A nanobody against a bacterial THAP4-like heme-binding beta-barrel domain

Let us begin with the surface the nanobody covers. The target, a bacterial THAP4-like heme-binding beta-barrel domain, presents strands rich in aromatic side chains, bordered by loops carrying polar and acidic residues.

The target sequence is: MKDFEEALTSQGKHPSIPEEDNWFGPLVGTWDMEWIDGHGTEQERHVPGEWIFSWVLEGTAIQDIFICPSRQARKTKTWPDAAYGTTIRIYHPGKRAWDIFYGTAGETVQLEAKKEDGQIVLTEITQKNMKWIFSDITDHTFHWKNIHTPDGKNWLVGGEAFATRRQ

The starting nanobody is: EVQLVESGGGLVKPGGSLRLSCAASGFTFSRASMAWFRQAPGKEREFVSAIDNTGTTLYVDSVKGRFTISRDNAKNSLYLQMNSLRAEDTAVYYCAADARLNPHGSYTRYWGQGTLVTVSS

Predicted complex (target, then binder):
Amino acid sequence: MKDFEEALTSQGKHPSIPEEDNWFGPLVGTWDMEWIDGHGTEQERHVPGEWIFSWVLEGTAIQDIFICPSRQARKTKTWPDAAYGTTIRIYHPGKRAWDIFYGTAGETVQLEAKKEDGQIVLTEITQKNMKWIFSDITDHTFHWKNIHTPDGKNWLVGGEAFATRRQ
Amino acid sequence: EVQLVESGGGLVKPGGSLRLSCAASGFTFSRASMAWFRQAPGKEREFVSAIDNTGTTLYVDSVKGRFTISRDNAKNSLYLQMNSLRAEDTAVYYCAADARLNPHGSYTRYWGQGTLVTVSS
Repeated sequence: MKDFEEALTSQGKHPSIPEEDNWFGPLVGTWDMEWIDGHGTEQERHVPGEWIFSWVLEGTAIQDIFICPSRQARKTKTWPDAAYGTTIRIYHPGKRAWDIFYGTAGETVQLEAKKEDGQIVLTEITQKNMKWIFSDITDHTFHWKNIHTPDGKNWLVGGEAFATRRQ
Repeated sequence: EVQLVESGGGLVKPGGSLRLSCAASGFTFSRASMAWFRQAPGKEREFVSAIDNTGTTLYVDSVKGRFTISRDNAKNSLYLQMNSLRAEDTAVYYCAADARLNPHGSYTRYWGQGTLVTVSS
């Protein structure tokens, strides 16, 4: 375990990545999050979660662990729609952009990231009918949402996360 | 297993009304976007209406003001109230779900078997 962890992780961004391309670096660290389904409705559902980001692969990638409900919340009850997954965000110098691979038991997703209007927008590469969006990133908070299109034209919000950096 | 079962189709005269229902199971219904599509004879399947988990609705222009989509998350059910029906609304109507099987996952499109609506004198 110690050797794998030491081989995997790094202290920072690889020098070959220009600072203007360091889109995900501000996310590095540990976040407590609130996952919200149906935000703004009477059937709004809140789930506590965790999101942990680290530089990996000599600083050429950022990997995260997404845990919803949080490990603490799981101690007190069973959650029918739990997630425990990882995303690897790999810098591609030729594109000056990031290739994204998400995995969890039973599901993998590949996305391509672009910086748009101050947001980081990840688009699923095969059907192009789903996007994951990081927005409003500060030292202490960020917002994330999942959107998709049922008609190829209009985009609907699926779920949202409001993250606060753990102190 | 994801299942979507439509009901409520039938024969109706022009100007009449029908209410379609779709019973869903095998996924977290309240997290899904739900939709109705239709396929008329000899035509491609077309979008009719959708409702997302926040209650936001979409309609194709040809049905606006005549059709109303709704959902009841407590009953895992989707509805389409169809008023002022026209011959051109004759089609097989399909329930569809864009569902995530966990909070962070991708959407997968699932389809029901369809229910026939015939608008005829």

Every structure and every effect on binding here comes from calculation, not experiment. Residues are numbered sequentially along each chain, without an antibody numbering scheme.

At the start, CDR3 places H104 among the target's aromatic residues, CDR1 brings R31 to the target's D37 and D81, and CDR2 lies along the target's L156. Each variant makes its substitutions in the current lead, the best nanobody so far.

1. We begin with L58→R in CDR2, which leaves predicted binding about the same. Leucine rests against the target's N154 and L156, whereas arginine keeps only N154. The lost contact seems dispensable, and we keep the starting design.

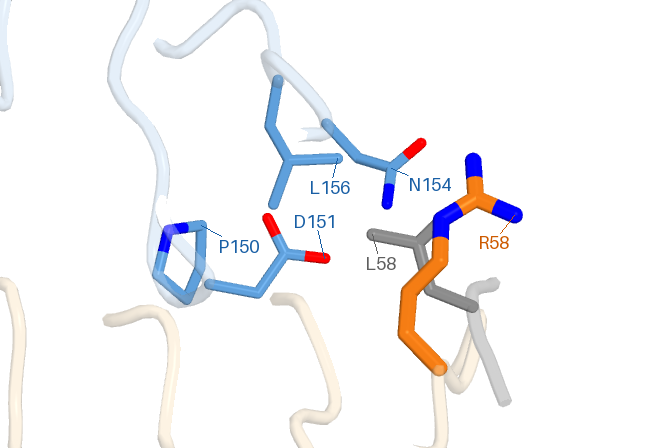
L58→R beside target N154 and L156, with the old side chain gray, the new one orange and target residues blue. The close-ups each come from a single predicted structure, whose polar contacts are dashed; the description keeps to bonds found in a majority of the models.

2. In CDR3, G105→T with Y107→M is disfavored by the calculation. Threonine trades glycine's backbone hydrogen bond to target N146 for contacts with target Y102 and E107. Methionine still touches target H148, but lacks the tyrosine's hydrogen bonds and its packing against target M130 and N146. Losing the ring may be the cost, though we cannot separate the two substitutions.

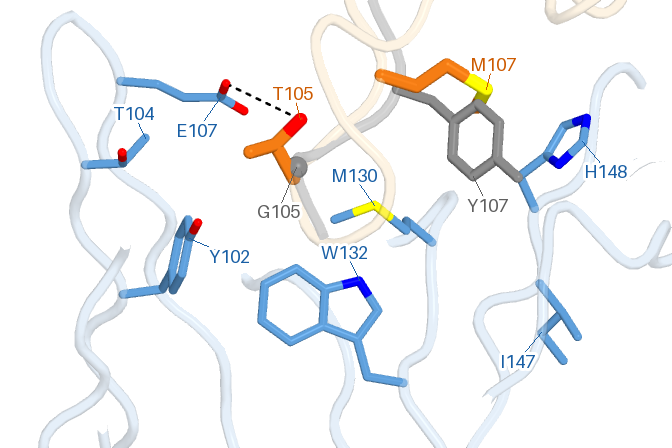
G105→T and Y107→M with target Y102, E107, M130 and H148.

3. With S33→G in CDR1, the modelled interface is essentially unchanged in quality. Serine hydrogen-bonds to target H148, which glycine only grazes. The contacts do not explain why this loss is tolerated, and serine stays.

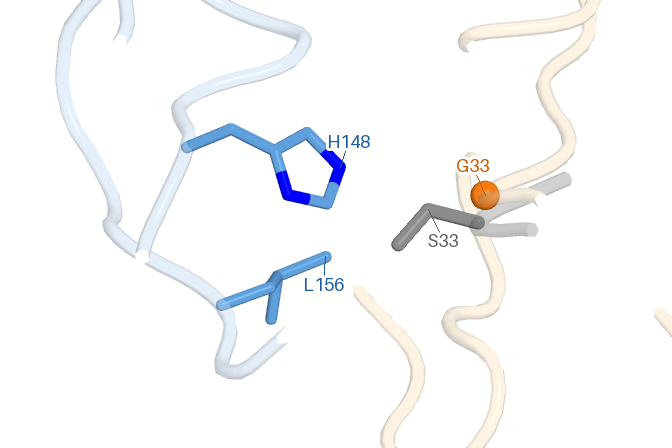
S33→G near target H148 and L156.

4. Pairing R31→L in CDR1 with N53→D in CDR2 is predicted to impair binding severely. The nanobody cannot be placed reliably, so we reason from the old contacts. Leucine cannot make arginine's salt bridges to target D37 and D81. Aspartate, unlike asparagine, has no side-chain donor to offer the backbone of target G158. Either loss could matter.

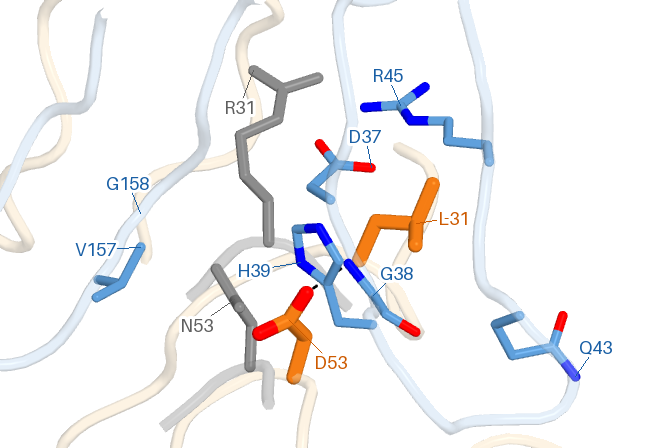
R31→L and N53→D with target D37, R45 and G158.

5. Two CDR2 substitutions, A50→L and D52→Y, give what is expected to be a much weaker binder. Again, no dependable pose emerges. The original residues sit against target P150 and L156, respectively, so there may be too little room for one or both larger side chains.

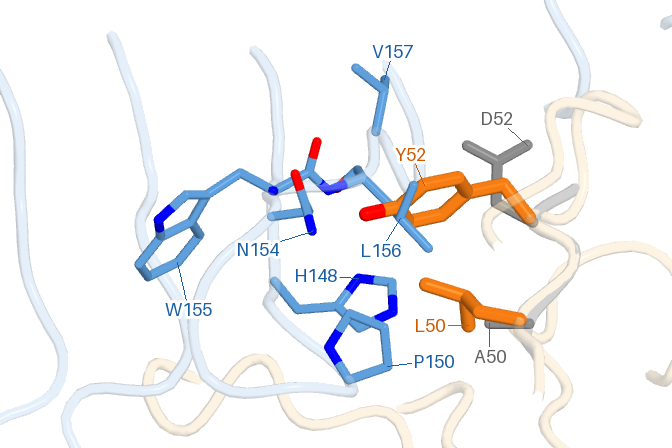
A50→L and D52→Y, laid onto the earlier design's pose, near target P150 and L156.

6. Now take H104→I in CDR3: the modelled interface deteriorates sharply. Histidine nestles among target W51, F66, Y102, W132 and W144. Of these, isoleucine keeps only Y102, meeting target E107, V109 and M130 as the nanobody shifts. Hydrophobicity alone apparently does not satisfy this aromatic pocket.

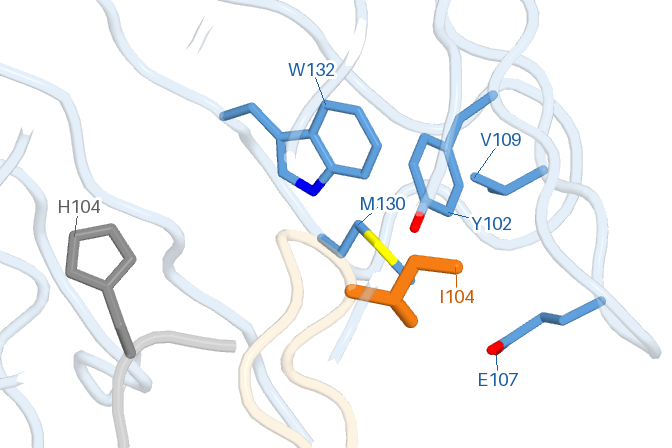
H104→I, with the old binder laid onto the new pose, near target Y102, E107, V109 and M130.

7. Combining N102→H and H104→Q in CDR3 is predicted to improve binding. Binder residue 102 exchanges a hydrogen bond to target E107 for one to the backbone of target A82. Glutamine keeps the aromatic contacts except target W51, and its backbone hydrogen-bonds to target Y102. Its flat, polar amide plausibly stands in for the histidine ring. Neither substitution can take sole credit, and both enter the current lead.

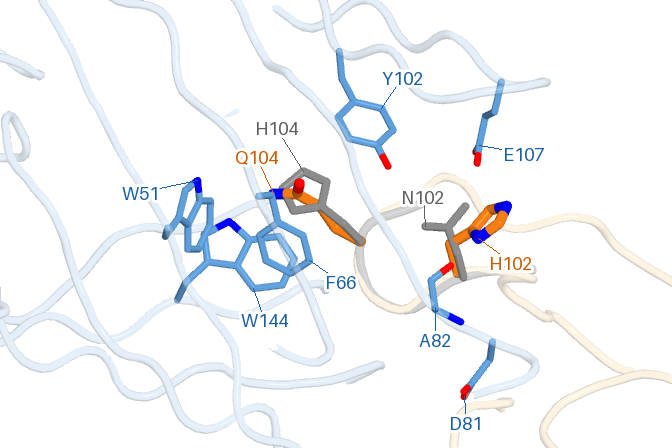
N102→H and H104→Q with target F66, A82, Y102 and W144.

8. Staying in CDR3, G105→F with Y107→F is strongly disfavored by the calculation. The pose moves, and binder F105 lies against target N146 and H148, where the tyrosine used to sit. Binder F107 keeps target H148 but leaves M130 and N146 for P150. The added ring may be displacing its neighbor, although the pair does not isolate that effect.

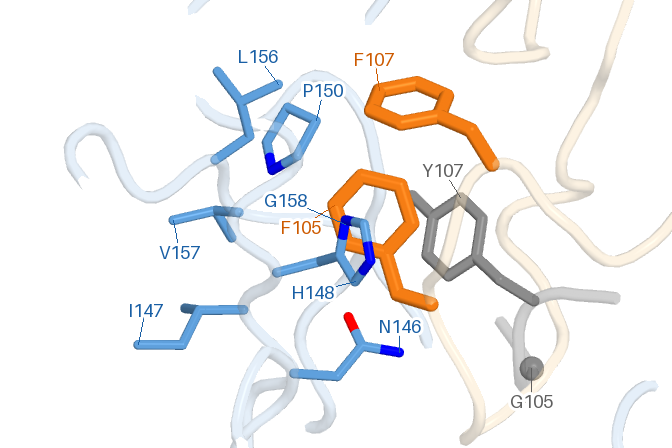
G105→F and Y107→F, with the old binder laid onto the new pose, near target N146, H148 and P150.

9. L101→Y, also in CDR3, makes no appreciable difference to predicted binding. Both side chains merely brush target D81, which suggests this position contributes little directly. Leucine stays.

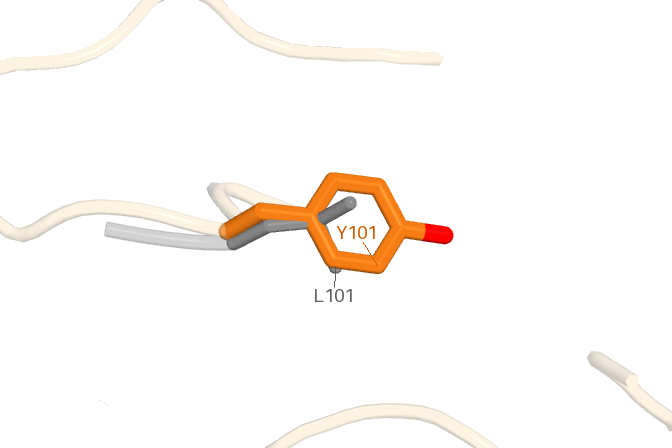
L101→Y, with no target residue close enough to be drawn.

10. With D98→S and Q104→V in CDR3, we expect a far weaker binder. There is no trustworthy pose to inspect. In the current lead, D98 touches target H148 and Q104 reaches into the aromatic pocket, so shortening either could remove support for the loop.

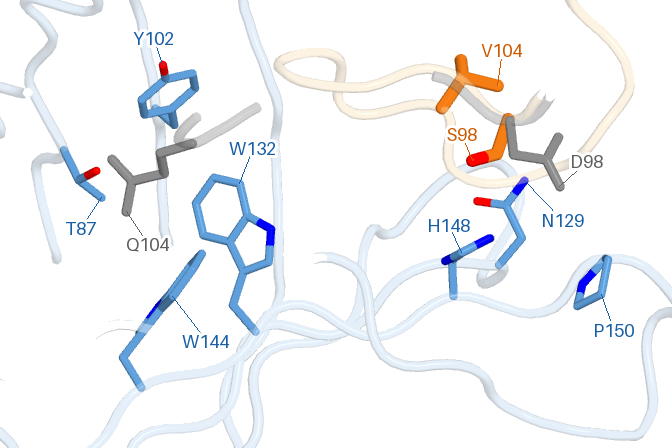
D98→S and Q104→V, laid onto the earlier design's pose, with target Y102, W132, W144 and H148.

11. Back in CDR1, S33→T is favored by the calculation. Threonine preserves the hydrogen bond and packing with target H148 and also reaches target P150. Since glycine is tolerated here too, the gain probably comes from the extra methyl group's packing. T33 joins the current lead.

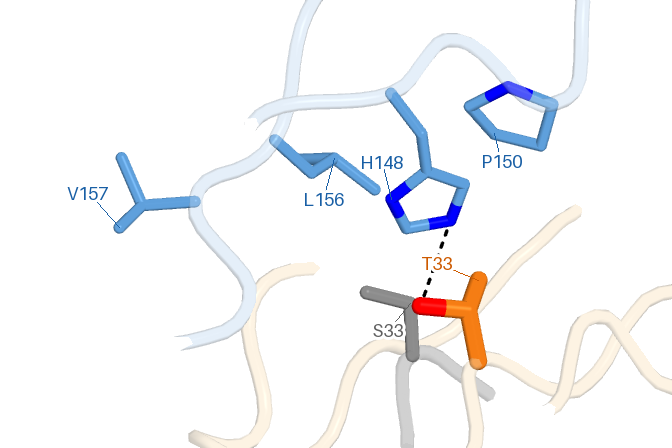
S33→T beside target H148 and P150.

12. After G105→S in CDR3, predicted binding holds steady. Glycine lightly skirts target Y102, E107, M130 and W132, while serine makes a hydrogen bond to E107. That bond may only repay the cost of taking water from the hydroxyl. We keep glycine.

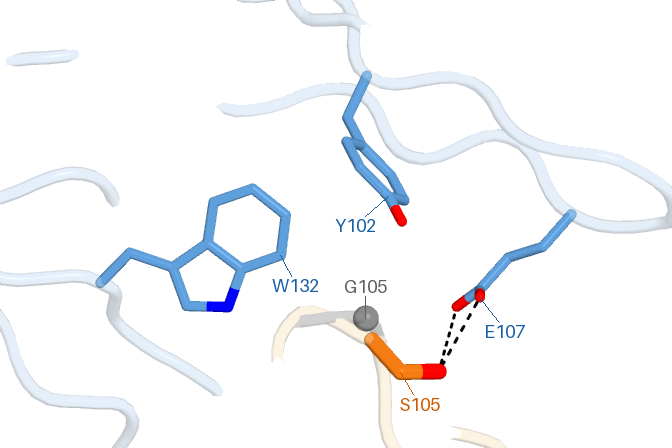
G105→S with target Y102, E107 and W132.

13. When we make T54→N in CDR2, the modelled interface improves. Threonine hardly reaches target H39 and T41, but asparagine hydrogen-bonds to the backbones of target G38, H39 and V157. Its longer side chain both donates and accepts, and seems to bridge a target loop and strand. Binder R31 and N73 also gain contact with target Q43. We carry N54 forward.

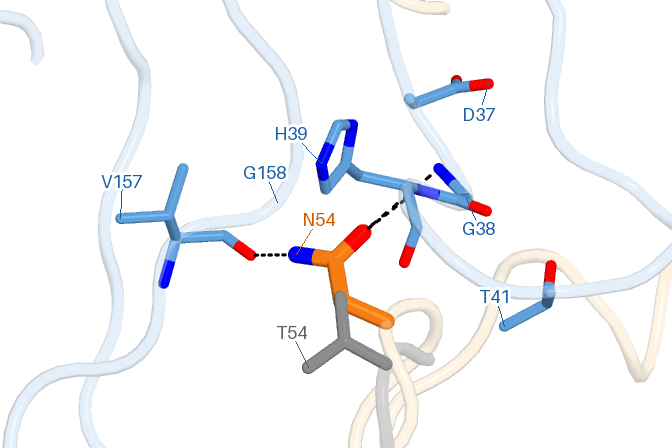
T54→N with target G38, H39, T41 and V157.

14. D52→P in CDR2, together with G105→A in CDR3, is predicted to impair binding. Proline keeps the contact with target L156, and alanine, like glycine, makes only glancing contacts. Elsewhere, binder R31 leaves target Q43 and pairs with target D81. The local contacts explain little, though either substitution could restrict its loop's backbone.

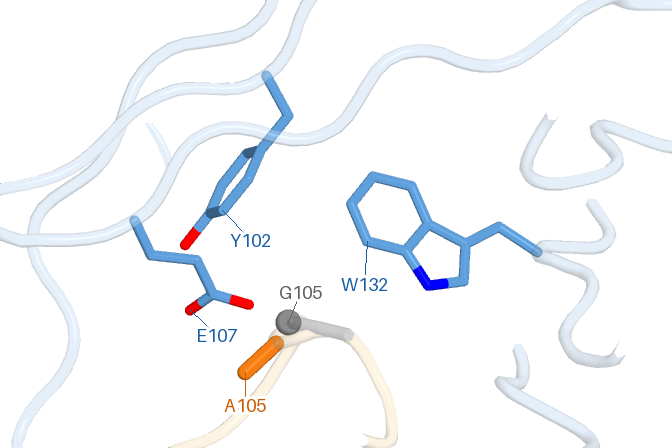
G105→A near target Y102, E107 and W132.

15. For S106→R in CDR3, the calculation shows no clear preference. Arginine keeps the backbone hydrogen bond to target E107, lies against target V109 and forms a salt bridge with target E124. It gives up serine's side-chain bond to target E107 and contact with M130. The changes may cancel, and serine remains.

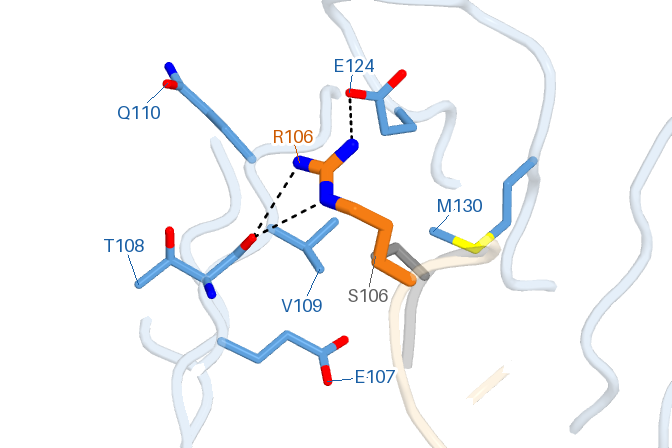
S106→R with target E107, V109, E124 and M130.

16. The CDR2 variant T56→V is expected to bind about as well as the current lead. These similarly shaped side chains both lean on target L156, so the hydroxyl appears unimportant. Threonine is retained.

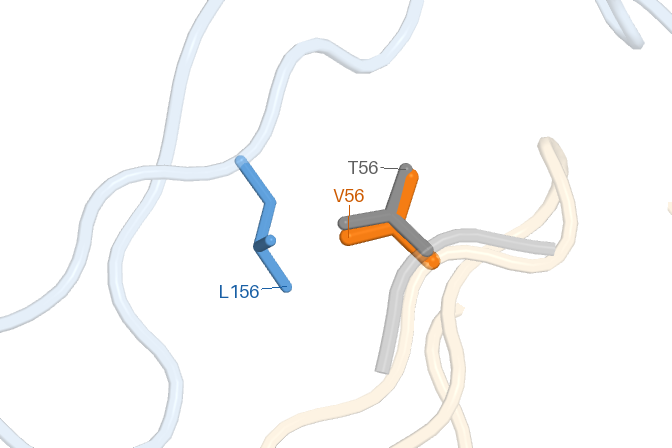
T56→V beside target L156.

17. G105→I in CDR3 is predicted to impair binding greatly. Where glycine makes scant contact, isoleucine presses against target Y102, W132 and W144, and its backbone hydrogen-bonds to target W132 and N146. Yet binder S30 and R31 lose their hold on target Q43. Bulk at the pocket may be accommodated at the expense of the fit elsewhere.

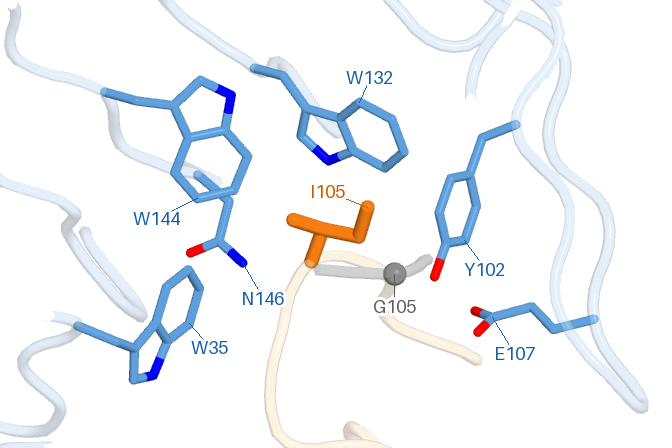
G105→I among target Y102, W132, W144 and N146.

18. With Q104→V alone in CDR3, the modelled interface deteriorates markedly. Valine touches target W35, F66 and W144, but loses target Y102 and W132, including the backbone hydrogen bond to Y102. This substitution could therefore account for variant 10, although D98→S remains untested alone. As with isoleucine, a nonpolar side chain branched near the backbone seems ill suited to the pocket.

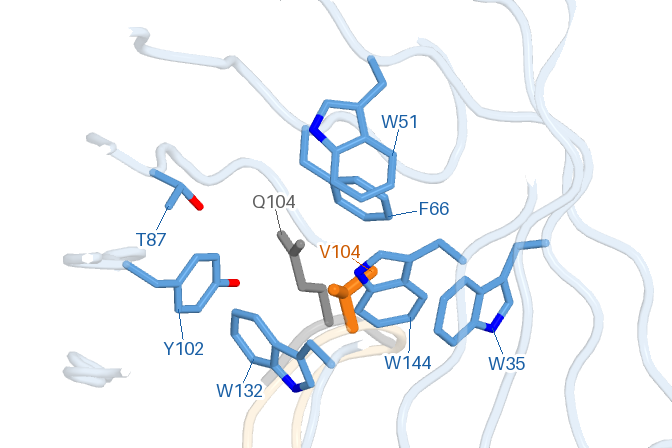
Q104→V among target W35, F66, Y102, W132 and W144.

The best design overall is variant 13, which carries S33→T, T54→N, N102→H and H104→Q and is expected to be a much stronger binder than the starting nanobody.

Its sequence is: EVQLVESGGGLVKPGGSLRLSCAASGFTFSRATMAWFRQAPGKEREFVSAIDNNGTTLYVDSVKGRFTISRDNAKNSLYLQMNSLRAEDTAVYYCAADARLHPQGSYTRYWGQGTLVTVSS

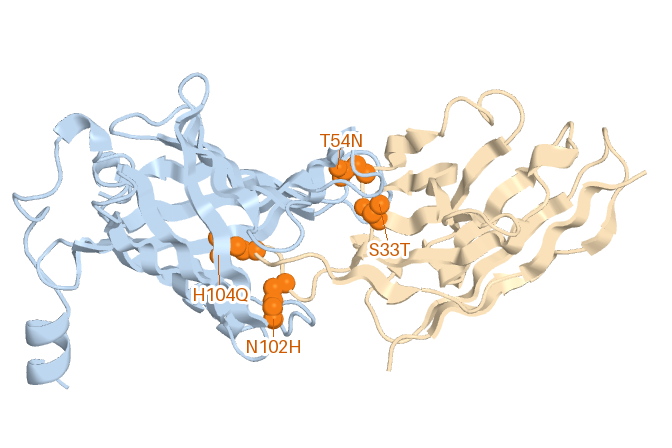
The final complex, with the target pale blue, the binder pale orange and the side chains that differ from the start as orange spheres.

So what does this target want from a binder? In its aromatic pocket, the predictions favor a polar side chain with reach and a flat end at binder position 104, the best combination tried being Q104 with H102. Next door, at 105, they favor glycine or serine. Around target H148 and P150, they favor threonine at binder position 33, with binder D98 and Y107 also holding that histidine. At binder position 54, they favor an amide that can hydrogen-bond to the target's backbone. The best model also keeps binder R31 paired with target D37, though R31, D98 and Y107 are never changed alone.

Binder positions 56, 58, 101 and 106 tolerate the substitutions tried, without predicted gain. The calculations argue against valine or isoleucine at 104 and bulk at 105. Less specifically, they disfavor enlarging 50 and 52 together, or removing the positive charge at 31 while adding a negative one at 53.